Student: The target is the flagellar protein FliT from Lachnospiraceae: MTGAYIDEIIKQYQKQYRIMTEIEHLTGELESAIQANDHVSIQLVLEMRQQAIHEMEACRRAVIILIDSIPVEQSGHIKGLLNKADDDIPGNEQEELLREKSYKVYEIVRHVIEMDRKLSLKTAGKDSFYYT

The starting nanobody is: QVQLVESGGGSVQAGGSLRLSCAASGSVSRIDDMGWYRQAPGKQRELVAAISRSGSADYADFVKGRFTISRDNAKNTVYLQMNSLKPEDTAVYYCKAYVYKGWVPYDFDSYWGQGTQVTVSS

Computed backbone of the complex, before any changes:
Amino acid sequence: MTGAYIDEIIKQYQKQYRIMTEIEHLTGELESAIQANDHVSIQLVLEMRQQAIHEMEACRRAVIILIDSIPVEQSGHIKGLLNKADDDIPGNEQEELLREKSYKVYEIVRHVIEMDRKLSLKTAGKDSFYYT
Amino acid sequence: QVQLVESGGGSVQAGGSLRLSCAASGSVSRIDDMGWYRQAPGKQRELVAAISRSGSADYADFVKGRFTISRDNAKNTVYLQMNSLKPEDTAVYYCKAYVYKGWVPYDFDSYWGQGTQVTVSS
């Protein structure tokens, strides 16, 4: 039932993309609040971001558990697709979709990390799942 | 690498409680997700509960409400408080730890403990 696991992983990446879009939006609101010296909005936006980051942690765990449920003979290939290894080529449309959806999340995560660095956010540096 | 040592298993009568502990040691600076699985004789190993570094926890449907997972990040230790134990909870309980190598793409190592026997008698 590897195909059913891959479908669920794709759904988790789609959810992650929506969450990251919200985090990106909230990061832009944070920049505006900082420039306006609006301390009430800064605190509110940081709290909303922390909740969204919590949701991302749950989605990441769900993907990891799903990959672990795939037989070891196949999970190496799936991990290779997700890590953009050149030796792992999608074998079908489902695997192409998996790579596409994971790449979209990778790109928006990288973008948000750059936004965080520009703002020098303490929460993003200390408590953020982006930094390991 | 990472070594996981479970403790706290044993025999208890139905309705009783046990607290499992799993201490991680080795050459890693942090452990990202931790969890508990169980395997009863003749059954497949199944997830019981998992917890992130932030304390966000998930539970399997069959144990929700009776078991509580928690962790101490300073000690790299995860706990499973098991209350209202039933004979059906009899199994070997395994600790599992995940060390992530980045956020996306998902690259990770995982480690199993040796297991601790939990026996619930009627």

Tutor: All structures and binding outcomes here are computed predictions, not measurements.

Student: What does S54D do to binding? The binder's S54, in CDR2, hydrogen-bonds to target E57.

Tutor: It sharply impairs predicted binding, and no reliable pose emerges. Aspartate probably repels the similarly charged E57. The starting design remains the parent, on which new edits are made.

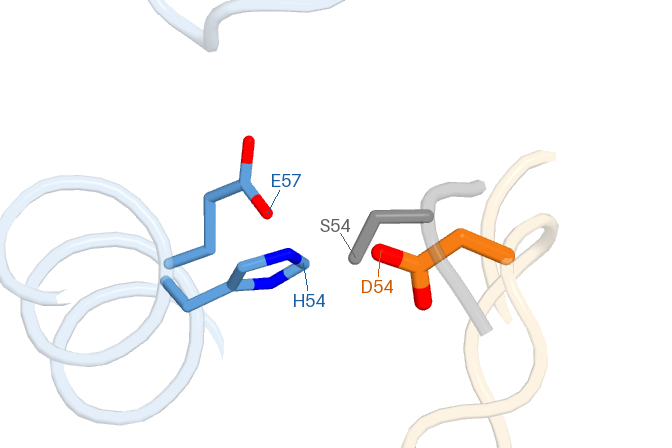
S54D near target H54 and E57, with the old side chain gray, the new one orange and target residues blue. The close-ups each come from a single predicted structure, whose polar contacts are dashed; only those that persist from model to model count as bonds in the text.

Student: Do S52R, S54I and S56R together affect binding at all? In CDR2, S52 grazes target E57 and R61, S54 hydrogen-bonds to E57, and S56 to R61.

Tutor: Yes, they greatly weaken predicted binding and are dropped. The pose is uncertain, but isoleucine cannot keep serine's hydrogen bond, and the arginines may repel target R61.

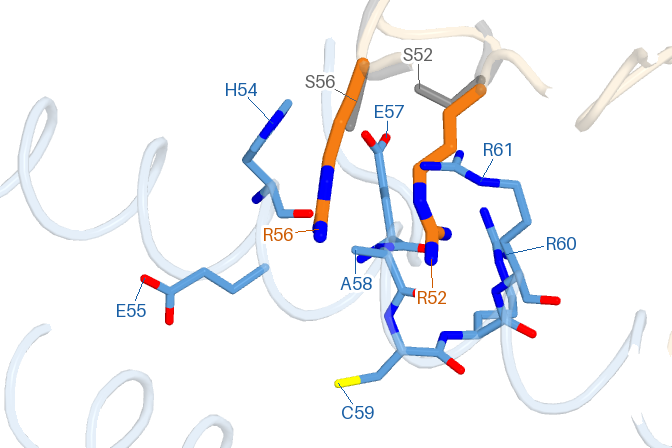
S52R and S56R overlaid on the parent's pose, near target E57, R60 and R61.

Student: Any penalty from Y98L, F108Q and S110A in CDR3? Y98 lies against target I64 and hydrogen-bonds to D68, F108 covers target I64, I67 and K79, and S110 brushes target D68.

Tutor: Yes, a predicted penalty, so the parent stays. L98 and Q108 touch only target I64, and A110 has no lasting contact. Binder Y37 gains a bond to target D68, but the lost aromatic packing may outweigh it.

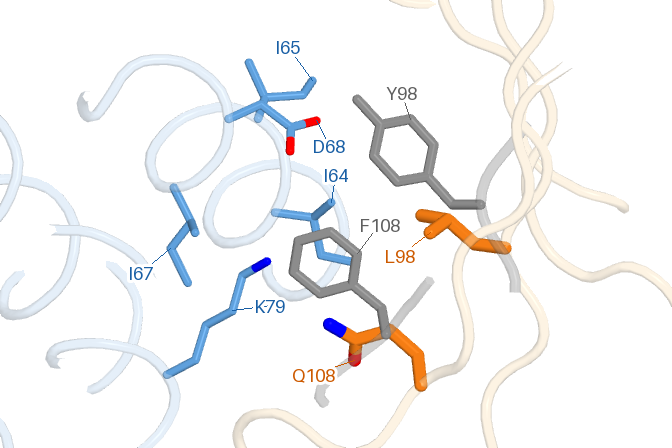
F108Q and Y98L beside target I64, I67, D68 and K79.

Student: What does D107V do? This CDR3 aspartate rests against target N83.

Tutor: It leaves predicted binding about unchanged and is not kept. Valine also meets N83, suggesting that this contact needs no charge. Binder S52 gains a bond to target E57 without evident benefit.

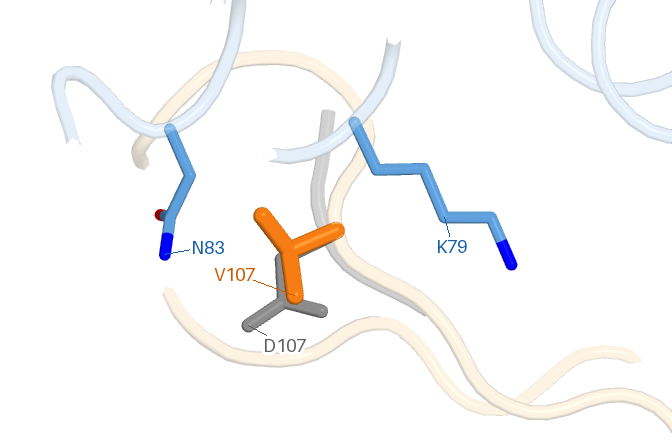
D107V with target K79 and N83.

Student: Does Y106A do anything? The binder's Y106, in CDR3, contacts target Y13, Q16, R60, V63 and I64, with a hydrogen bond to Q16.

Tutor: Yes, it strengthens predicted binding and gives a new parent. A106 sits against target K79 and L82, while binder P105 moves from target L82 and N83 to Y13 and V63. Removing the ring apparently lets the loop settle differently, so a residue with many contacts can still be worth replacing.

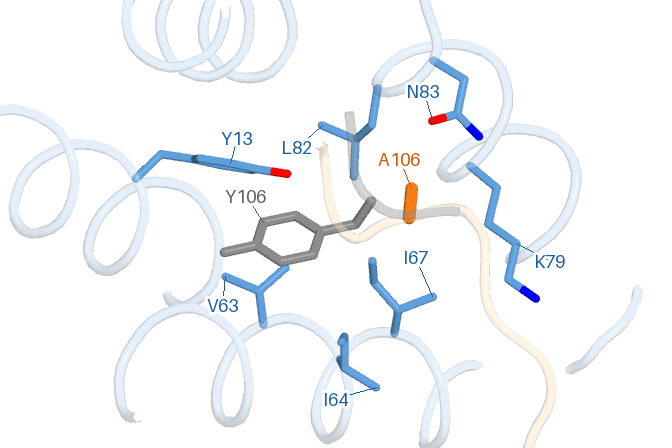
Y106A among target Y13, V63, K79 and L82.

Student: Any penalty from I51Y? This CDR2 isoleucine only skims target R61.

Tutor: Yes, a large predicted one, with no dependable pose, so I51 stays. Its target contact doesn't explain that. This position usually faces into the nanobody, where tyrosine might distort CDR2.

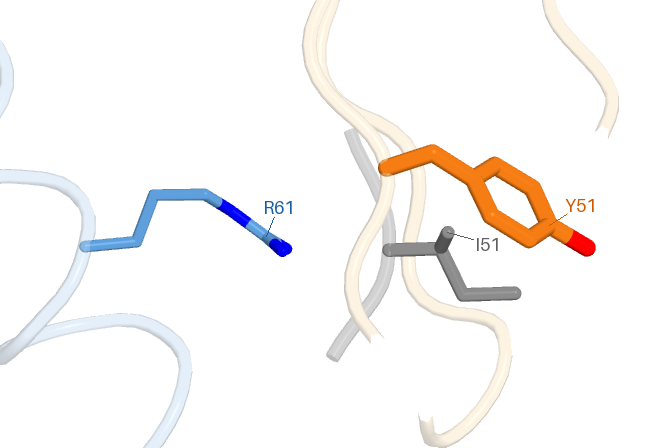
I51Y beside target R61.

Student: What do K101R and V104I do? In CDR3, K101 has no stable target contact, and V104 touches the target's Y106.

Tutor: They enhance predicted binding, and both join the parent. R101 still has no steady partner, while I104 meets target N83. Binder W103 gains a hydrogen bond to the target's F129 backbone, and binder S110 one to target D68. The loop may sit better, though neither edit can be credited alone.

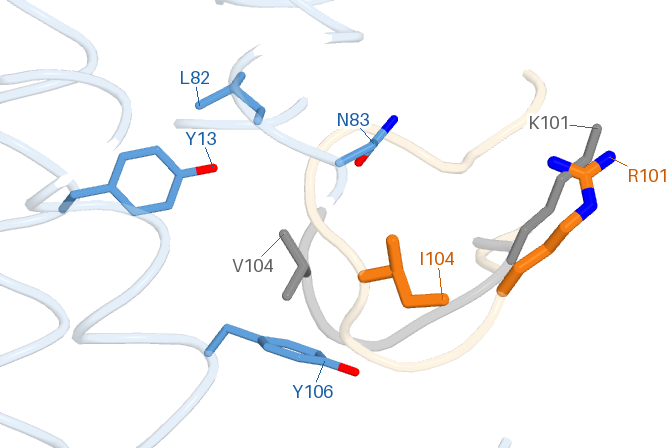
V104I and K101R with target L82, N83 and Y106.

Student: Do W103F and F108Y change anything? In CDR3, W103 touches target M56, R60, V109 and F129, with that backbone bond, while F108 now lies on target I64, I67 and D68.

Tutor: Yes, they weaken modelled binding, so neither is kept. F103 retains only target V109 and F129, and lacks the ring NH for the bond. Y108 touches target I64 and K79 and bonds to D68, but leaves I67. Either loss of packing could be responsible.

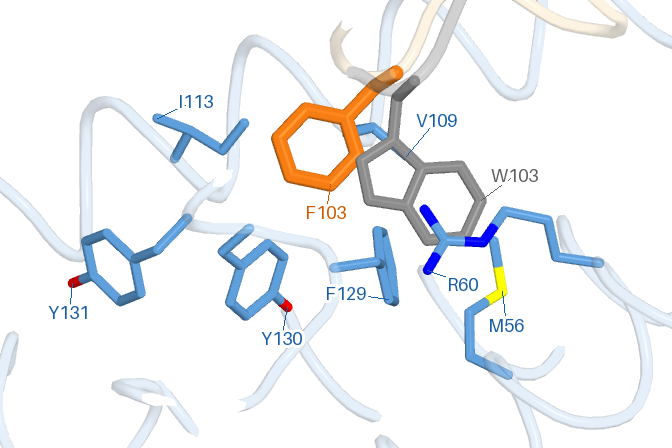
W103F amid target M56, R60, V109 and F129.

Student: Any cost to D33W, W103F and P105V? D33, in CDR1, forms a salt bridge with target R61. W103 sits as before, and P105, in CDR3, touches target L82 and bonds through its backbone to N83.

Tutor: Yes, a heavy predicted cost, and the parent stands. With no trustworthy pose, contacts cannot tell us which edit or combination is to blame.

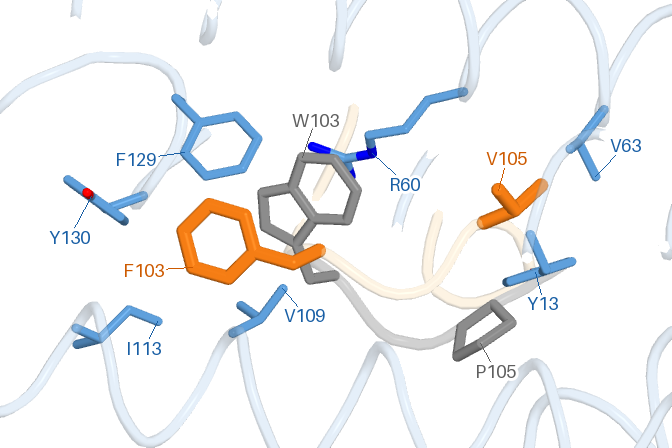
W103F and P105V with target Y13, R60, V109 and F129.

Student: What do W103F, P105V and F108Y do together, starting from those same CDR3 contacts?

Tutor: They impair predicted binding and are set aside. F103 again loses target M56 and R60, V105 touches target N83, and Y108 bonds to target D68 while leaving I67. This resembles the earlier step with both aromatic swaps, so valine's own effect is unclear.

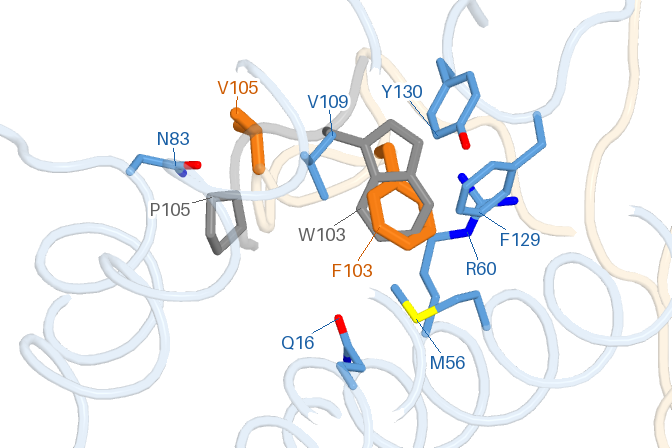
W103F and P105V near target M56, R60, N83 and F129.

Student: Does F108Y alone matter, where phenylalanine meets target I64, I67 and D68?

Tutor: Yes, it weakens computed binding, so F108 stays. Tyrosine touches target I64 and K79 and bonds to D68, but gives up I67. Binder Y98 loses its packing on D68, and binder S110 and W103 lose hydrogen bonds. The hydroxyl seems to draw the ring off a hydrophobic patch and unsettle its neighbours.

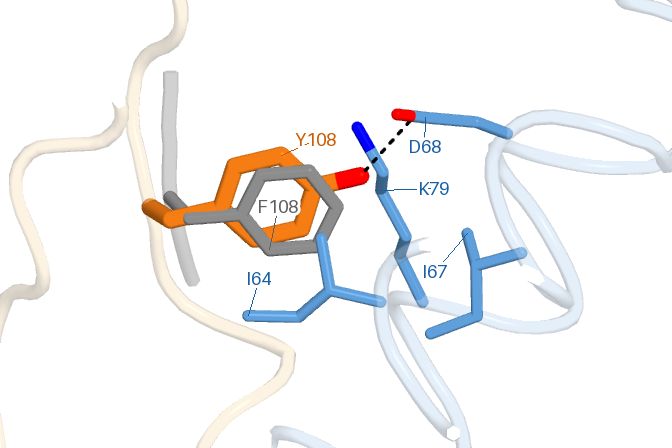
F108Y with target I64, I67, D68 and K79.

Student: Any penalty from D33W, Y98T and P105V? D33 pairs with target R61, Y98 touches target I64 and I65 and bonds to D68, and P105 meets target L82 and N83.

Tutor: None; it's a predicted bonus, and all three enter the parent. The pose shifts. W33 spreads over target R61, I64 and I65, and T98 keeps target I64. V105 nestles against target Y13, R60 and V63, with a backbone bond to R60. In the binder's framework, Y37 bonds to target D68 and L47 reaches target I65.

Perhaps the smaller threonine makes room for tryptophan, whose packing replaces the salt bridge. D33W and P105V fare badly in the earlier step that keeps Y98, but that one also carries W103F, so the cause isn't isolated.

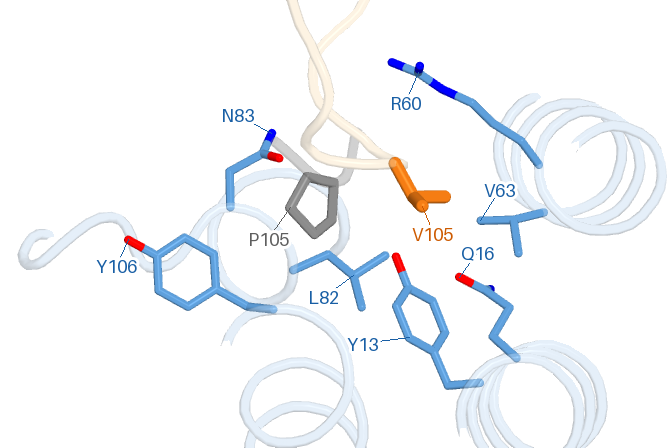
P105V among target Y13, R60, V63, L82 and N83.

Student: What does D107Y do? The binder's D107 now hydrogen-bonds through its backbone to target R60 and N83.

Tutor: It severely impairs predicted binding, gives no convincing pose and is dropped. Backbone bonds alone don't explain this, though a bulky ring might not fit the loop's shape.

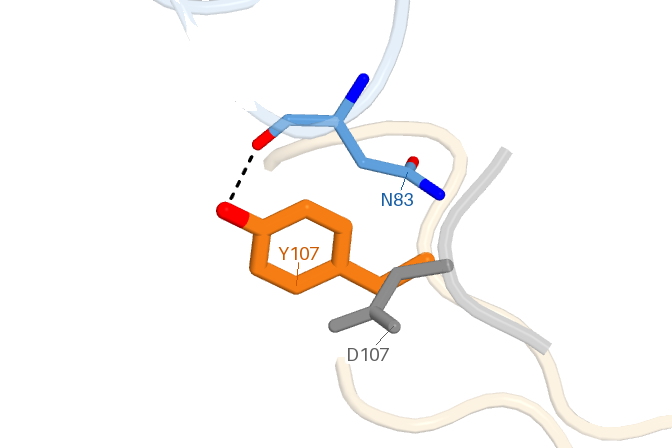
D107Y beside target N83.

Student: Do Y100F and F108Y have any effect? In CDR3, Y100 leans on target R60 and I64, and F108 on target I64, I67 and K79, with a backbone bond to K79.

Tutor: Yes, they weaken predicted binding, leaving the parent in place. F100 keeps the same partners, while Y108 again exchanges target I67 for a bond to D68. F108Y is the likelier cause, given its earlier cost alone.

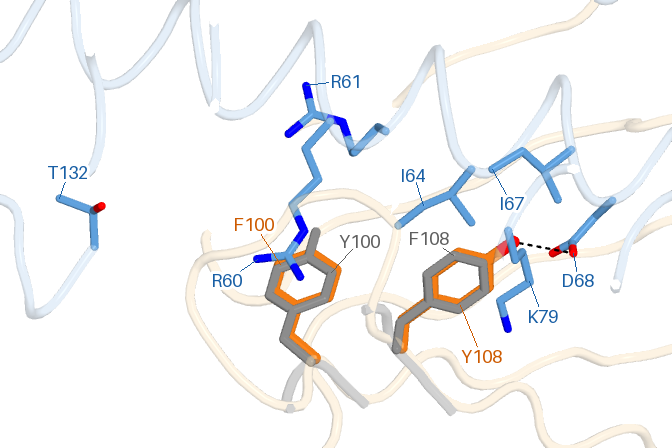
F108Y and Y100F with target R60, I64, I67 and D68.

Student: Any penalty from K96L and D107G? In CDR3, K96 forms a salt bridge with target D68, and D107 has those backbone bonds to target R60 and N83.

Tutor: Yes, a large predicted penalty with no settled pose, so both are discarded. Leucine cannot form the salt bridge, and glycine may loosen the loop. Either could matter.

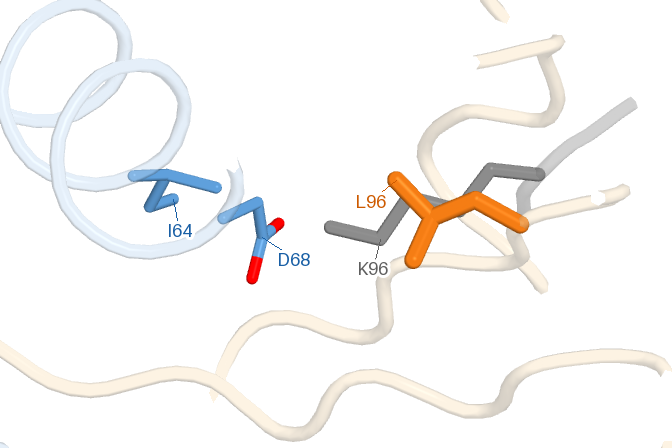
K96L near target I64 and D68.

Student: What does Y100W do, where the binder's tyrosine rests on target R60 and I64?

Tutor: It greatly impairs modelled binding, and Y100 stays. There is no reliable pose to inspect, but the larger ring may crowd that spot.

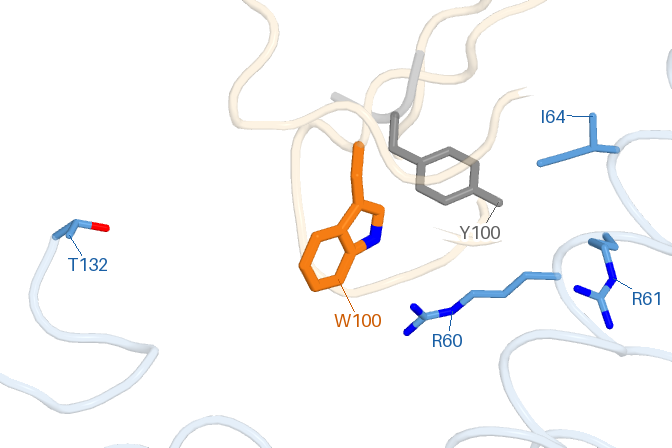
Y100W beside target R60, R61 and I64.

Student: Which design comes out best overall?

Tutor: The one carrying D33W, Y98T, K101R, V104I, P105V and Y106A. It is predicted to bind far better than the start, with a confidently modelled interface: QVQLVESGGGSVQAGGSLRLSCAASGSVSRIDWMGWYRQAPGKQRELVAAISRSGSADYADFVKGRFTISRDNAKNTVYLQMNSLKPEDTAVYYCKATVYRGWIVADFDSYWGQGTQVTVSS

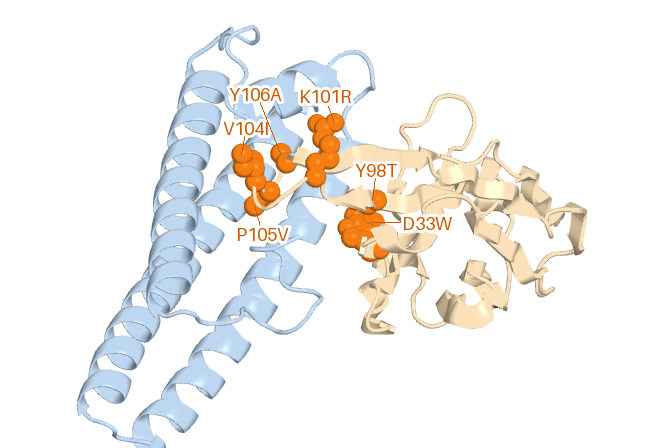
The final complex, with the target pale blue, the binder pale orange and side chains that differ from the start as orange spheres.

Student: What does this target want from a binder?

Tutor: The predictions favor hydrophobic cover over target I64, I65 and I67, supplied by binder W33, L47, T98, Y100 and F108. Charged and polar partners flank it: binder D58 pairs with target R61, and binder K96 and Y37 with target D68.

In CDR3, they favor a large aromatic at 103, where tryptophan ends up against target Y106, V109, R110, I113 and Y130. Aliphatic side chains suit binder 104 and 105, and a small one suits 106, with the loop's backbone bonding to target R60, K79 and N83. Of the retained edits, only Y106A shows its benefit alone.

They disfavor tyrosine at binder 51, 107 or 108, tryptophan at 100 and aspartate at 54. Combined edits also argue, less directly, against adding arginines to CDR2, shrinking W103 or removing the charge of K96.